A methionine on a helix near the target's C-terminus marks one side of this binding site, and an exposed strand leading into a loop forms the other. The target is an invasion associated locus B family protein from Pseudomonadota, and the design is a 70-residue minibinder. All structures and binding outcomes here are computer predictions, not measurements.

Target sequence: MIRQITTMIAFAAMLVGSSVAHAQDQVTDDGQQAEQNSAPAAPLWLTTCSNQLQTERLLCEFSQSIVLRQGNQSQRVSTASFTRVAGQSETNAVFTLPNGVSLPEAVKVLIDDKQVGTLKWQSCDGGGCYADSQVDANWLKALRAGKTMTANLKARDGRDLSFSFQLAGISKAEAMLPAAR

Starting binder: MKTLLKLEVDLPEGTSAEEIKEFIREFREQNPDAEIKEIVETDDRLVILFRAKKFVLEHDRFRFRVTALQ

Co-folded model of the target and the binder:
Amino acid sequence: MIRQITTMIAFAAMLVGSSVAHAQDQVTDDGQQAEQNSAPAAPLWLTTCSNQLQTERLLCEFSQSIVLRQGNQSQRVSTASFTRVAGQSETNAVFTLPNGVSLPEAVKVLIDDKQVGTLKWQSCDGGGCYADSQVDANWLKALRAGKTMTANLKARDGRDLSFSFQLAGISKAEAMLPAAR
Amino acid sequence: MKTLLKLEVDLPEGTSAEEIKEFIREFREQNPDAEIKEIVETDDRLVILFRAKKFVLEHDRFRFRVTALQ
């Protein structure tokens, strides 16, 4: 009862090799084309909950990253993350933004061109610069109803920088979190 | 609409089979609508792959992480 199933791991692959490869199963090209054309896209908002930070409470997060792709390389440029302790209503925003930003200038957050909040810089390390804020009810309402969230900040050289996140799927990601108590 | 989720549980050395059975029972009780797809146990980890609309687990004996895969 405890251990239900050890799936035939590599083995299923080897059985496939027997059927197949071999010319007869090339007739299943329809299956291959369907798999290639039908592969599901990864969700824009990823939900994770964990108690691994040695807290008594489950810490939940829903996040979206902007990734720059050049050839076969990819680099995460920014991340918008919203965290909540399970059973509590407080939500915090933590954005990871690139190094090379102007720290005296706060990050402005807009949803559909209306400002909903301001993030304060907390620290920078090799992975980027981190800015955070509590998320009030107006910001949460806008997250659920809006289309695009933009983080506006300044680079160290004074240029305006803007990072845009798509809000599609965020309500589903939030709904996976335990309800507030 | 249900989403595919992965629950990964750290199993400290010396964890008994009865502790694992109890954890799985608590998981099912707190997530009665979850559709378990696979349970894999290794020496140091329990992995449960399941579909659900949301996830709830209050548990303080094991460390764990849940990730939505879709």

The binder's fourth strand pairs with the target backbone at T47, C49 and N51, while several binder side chains gather around that methionine, M176. Each round makes swaps in the baseline, the best binder so far.

Does E41H+R65E improve affinity, given that binder E41 grazes target I2, while binder R65 rests on target S50 and hydrogen-bonds to Q52? No, predicted affinity drops. H41 finds no lasting partner, E65 lies against target T48 and S50 without the Q52 bond, and binder R63 also leaves target Q52. Loosening around Q52 may be the cost, though neither swap is tested alone.

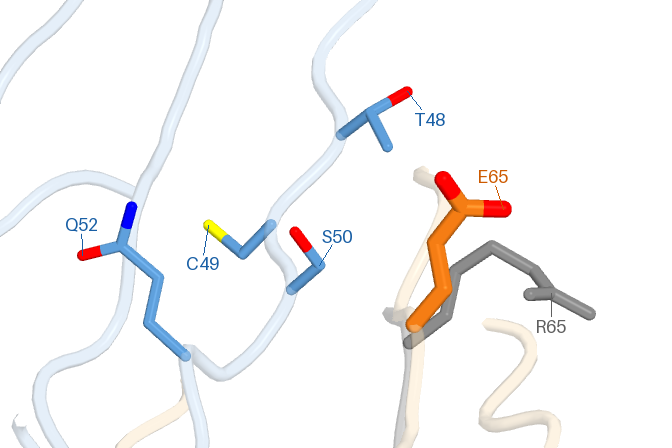
R65E beside target T48, C49, S50 and Q52, with the old side chain gray, the new one orange and the target blue. Each close-up shows one of several predicted models, with close polar atoms joined by dashes; a bond that most other predictions lack is treated as absent in the text.

Binder A68 pairs with the backbone of target T47 and touches M176. Is binding impaired by R65E+A68G, which again replaces the arginine at target S50 and Q52? Yes, it is predicted to suffer. The binder shifts, E65 again misses target Q52, and G68 keeps the pairing but loses target M176. Glycine lacks alanine's methyl group and tends to loosen strands, so either swap could contribute.

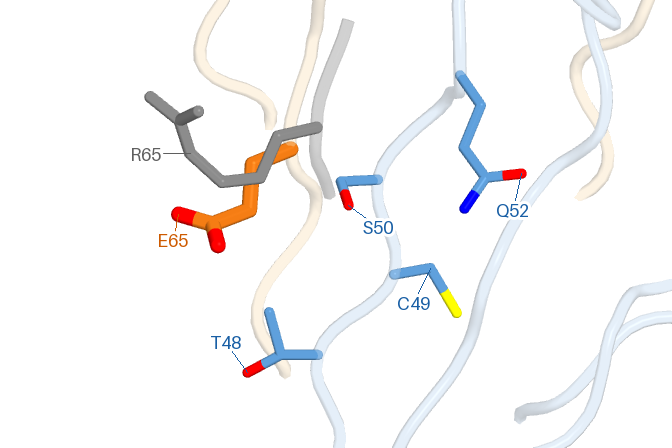
R65E with target T48, C49, S50 and Q52.

How would binding shift if the binder took on E41R alone, where the glutamate only brushes target I2? It is predicted to stay about the same, and the baseline stands. R41 makes no stable contact, which suggests that charge matters little here.

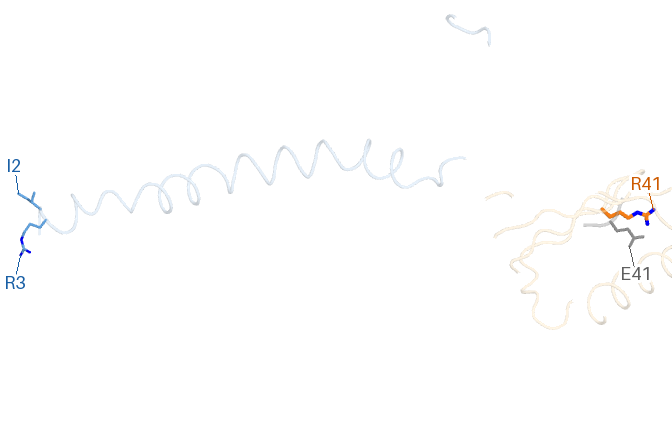
E41R near target I2 and R3.

Binder K53 sits in a loop, just within reach of target M176. Is K53G likely to be harmful? No, it is computed to be about neutral, and it is not kept. G53 skims target A175 and M176, so the lysine side chain probably adds little.

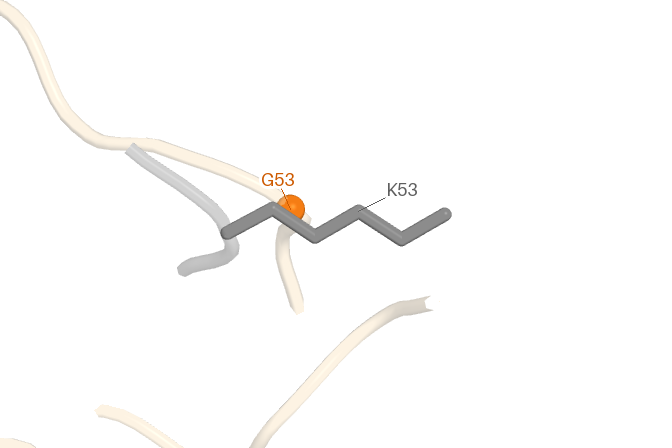
K53G, with no target residue near enough to draw.

Binder K21 lies on a helix with no regular target partner, whereas binder F64 nestles against target N51 and L58 and makes backbone hydrogen bonds to S50 and N51. What does K21W+F64N do to affinity? It lowers the predicted affinity sharply. The variant cannot be placed reliably, so its contacts are unknown. Losing the aromatic ring is a plausible cause, but W21 cannot be excluded.

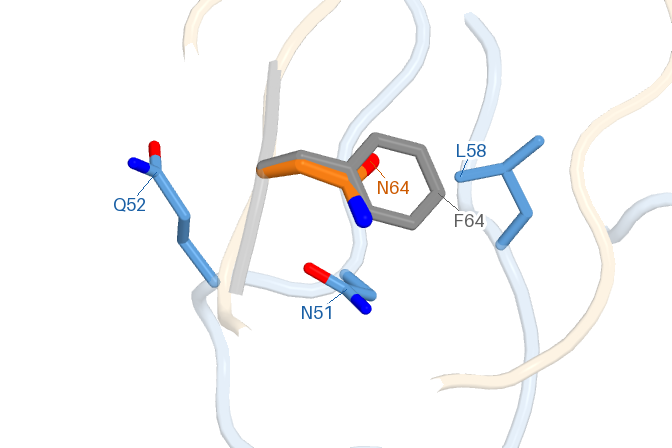
F64N laid onto the earlier pose, with target N51, Q52 and L58.

Does D10H, replacing an aspartate that hydrogen-bonds to target Q52, favor binding or disfavor it? Neither, the prediction suggests, so D10 stays. H10 holds no steady contact, implying that this bond is dispensable in the current baseline.

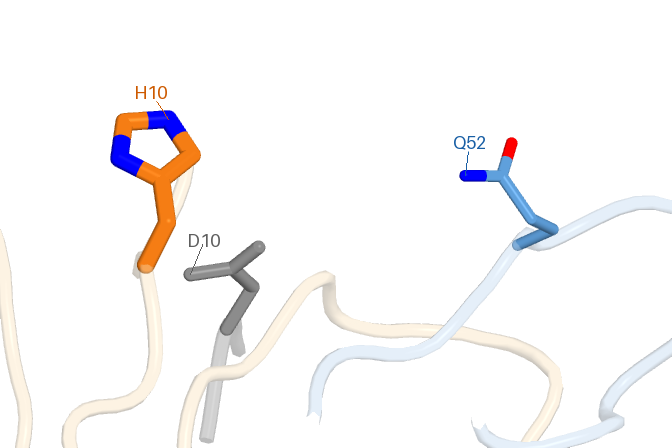
D10H beside target Q52.

Binder H59 makes a backbone hydrogen bond to target N51, and binder F64 lies against target N51 and L58. Can you tell whether H59F+F64Q improves affinity? It does not: modelled affinity falls. In a shifted pose, F59 meets target N51, E56, R57 and L58, while Q64 keeps its backbone bonds to N51 but loses the packing. The new ring apparently fails to make up for the old one, although their effects are not separated.

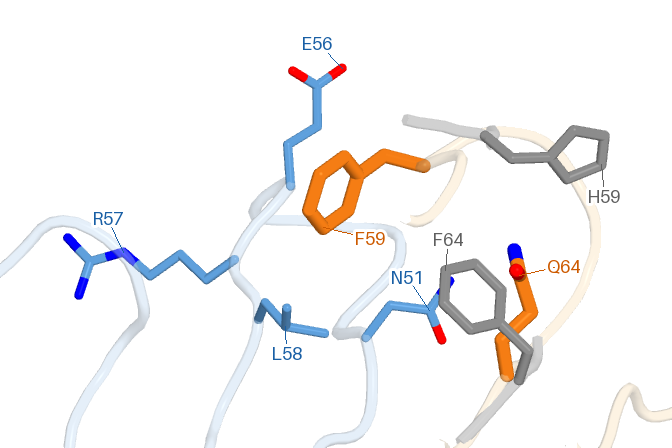
H59F+F64Q with target N51, E56, R57 and L58, the old binder laid onto the new pose.

Is binding impaired by A17F+E41Q, when binder A17 has no lasting target contact and E41 scarcely reaches target I2? Yes, computed binding is weaker. Neither new residue engages the target, yet the binder moves and its R63 comes off target Q52. The contacts at the swapped positions do not explain this.

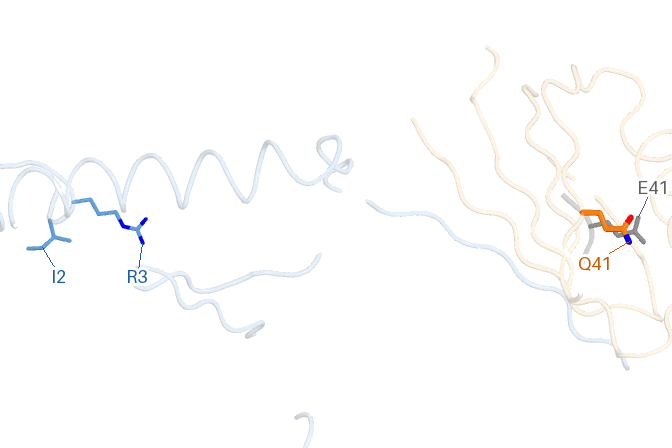
E41Q near target I2 and R3.

Binder F62, in the loop before the fourth strand, makes a backbone hydrogen bond to target N51. How would binding respond to F62T? It is expected to weaken. That bond survives and binder T67 gains one to target T48, but the pose changes and binder R63 no longer leans on target Q52. The ring may help to shape the loop.

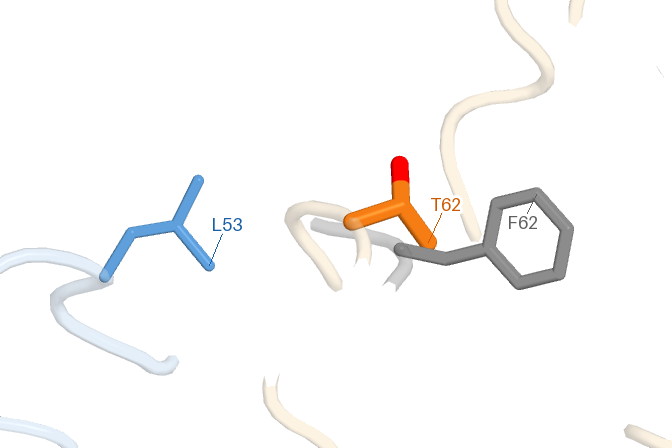
F62T near target L53, the old binder laid onto the new pose.

Is F62V, a more hydrophobic replacement for the same N51-bonded binder residue, likely to do harm? Yes, it too is predicted to hurt binding. The backbone bond persists, but the binder shifts and its D60 approaches the like-charged target E56. Hydrophobicity alone seems insufficient: valine and threonine are both small and beta-branched, which may suit this loop poorly.

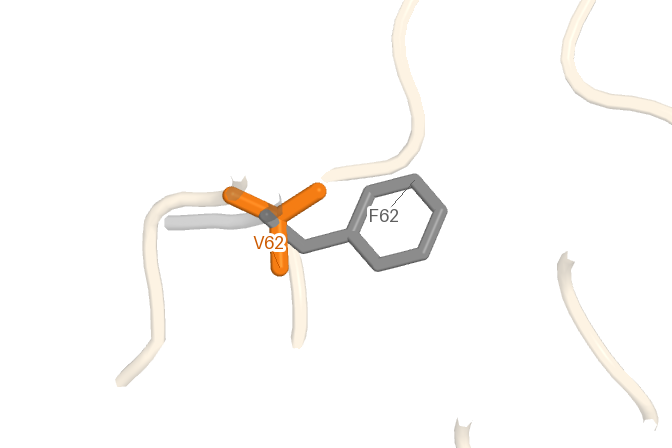
F62V, the old binder laid onto the new pose, with no target residue close enough to show.

Binder K54 rests on target M176, and binder R65 contacts target S50 and Q52. What does K54R+R65T do to affinity? It raises the predicted affinity greatly, and this becomes the baseline. R54 lies along target M176 and P178 and hydrogen-bonds to the L177 backbone. T65 hydrogen-bonds to target S50, and binder R63 gains contact with target T55. Arginine's broad tip suits exposed carbonyls and threonine suits strands, so both swaps may help.

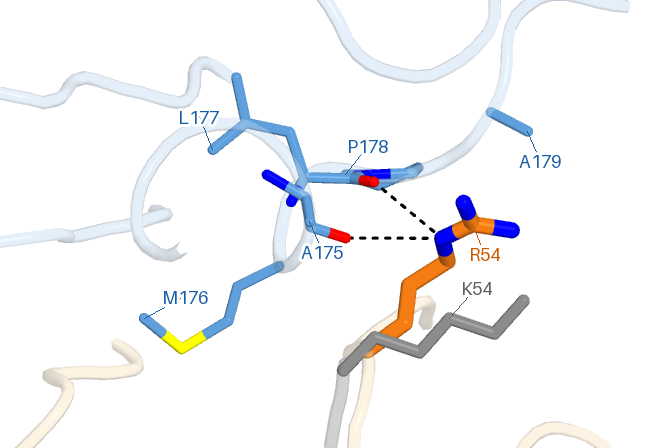
K54R among target A175, M176, L177, P178 and A179.

Does D10L+R54A favor binding or disfavor it, with binder D10 bonded to target Q52 and binder R54 spanning target M176 to P178? It disfavors binding in the prediction. L10 only grazes target Q52, and A54 retains target M176 but loses L177 and P178. Since D10H is tolerated in the starting binder, the missing arginine is the likelier cause.

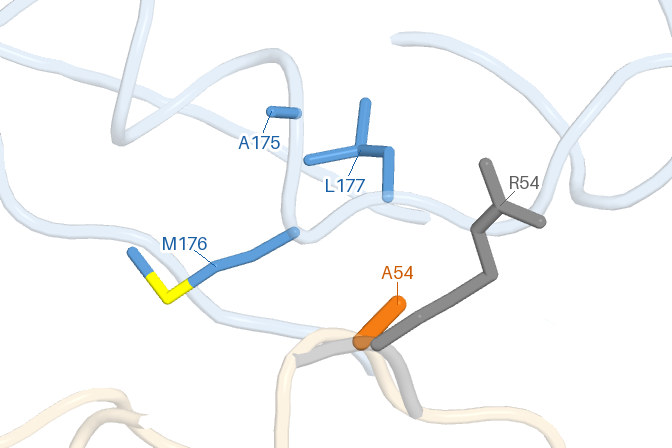
R54A with target A175, M176 and L177, the old binder laid onto the new pose.

Binder D10 and T65 hydrogen-bond to target Q52 and S50, respectively. Would D10E+T65R improve affinity? No, computed affinity drops. Both new residues bond to target Q52, while R65 touches target S50 without a hydrogen bond. This hints that threonine is useful in its own right, though the longer acid at position 10 could share the blame.

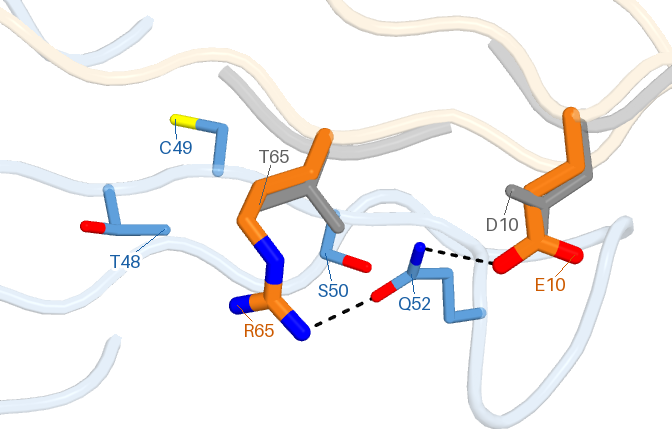
D10E+T65R with target T48, C49, S50 and Q52.

Binder R63 hydrogen-bonds to the backbone of target Q52 and lies across Q52 and T55. Does R63M impair binding? Yes, modelled binding weakens. M63 settles on target L53 in an altered pose, binder D10 loses its bond to target Q52, and binder E58 and D60 come near the acidic target E56. Methionine cannot donate arginine's side-chain hydrogen bond, which probably helps position the loop.

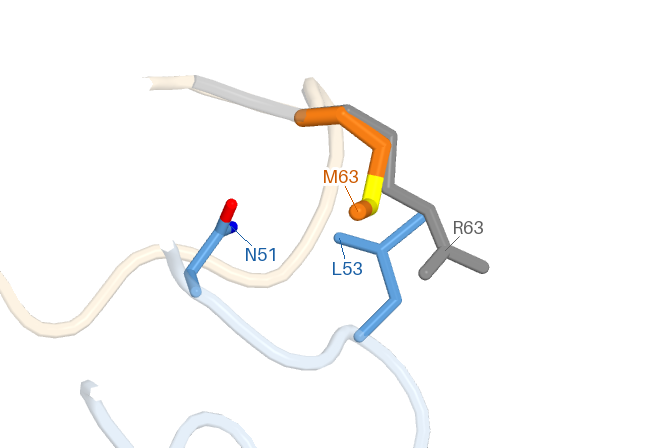
R63M with target N51 and L53, the old binder laid onto the new pose.

Binder F55 shares a backbone hydrogen bond with target M176. How would binding shift with F55I? It is predicted to strengthen greatly, and the swap is kept. I55 preserves that bond and now presses against target C49, although binder V56 loses touch with target P178. The compact, branched side chain probably fits better between the target's strand and helix.

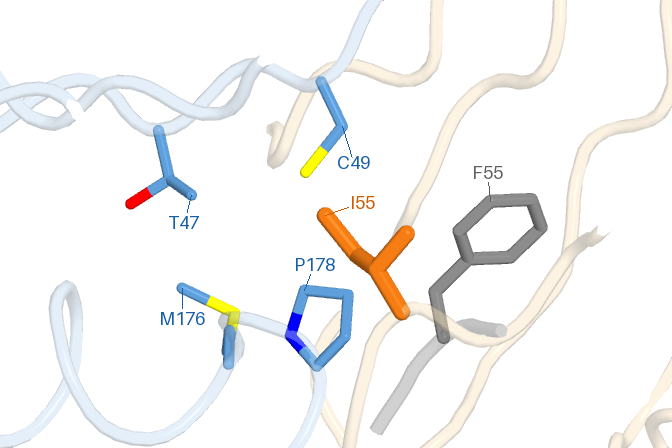
F55I among target T47, C49, M176 and P178, the old binder laid onto the new pose.

The best design overall carries K54R+F55I+R65T, with a confidently modelled interface and far better predicted binding than the start.

Final binder: MKTLLKLEVDLPEGTSAEEIKEFIREFREQNPDAEIKEIVETDDRLVILFRAKRIVLEHDRFRFTVTALQ

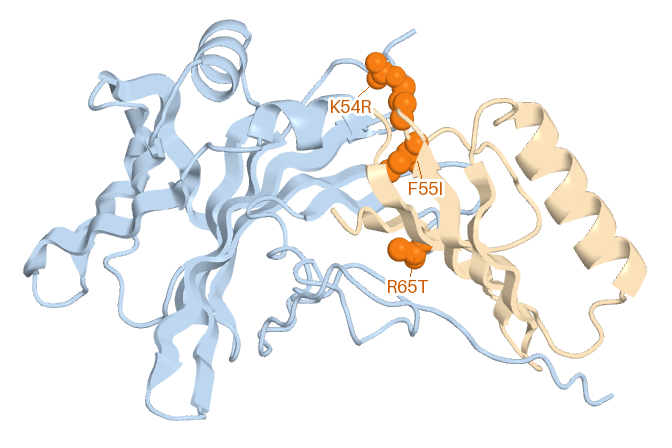
The final complex, target pale blue and binder pale orange, with side chains that differ from the start as orange spheres.

The predictions favor a binder whose F64, V66 and A68 pair with the target backbone at N51, C49 and T47. Near target M176, they favor arginine at binder position 54, reaching the backbone of target A175 and L177, and isoleucine at 55, against target C49. Across the site, they favor a small hydroxyl side chain at binder 65 for target S50, arginine at binder 63 for target Q52 and T55, and phenylalanines at binder 62 and 64. Single swaps support the choices at 55, 62 and 63, while those at 54, 64 and 65 rest on paired swaps.

Binder positions 10, 41 and 53 each tolerate a single swap without predicted gain. The changes to avoid are small branched residues at 62 and methionine at 63, and, less certainly, polar amides at 64, long charged side chains at 65, and trimming the side chains at 54 or 68 that touch target M176.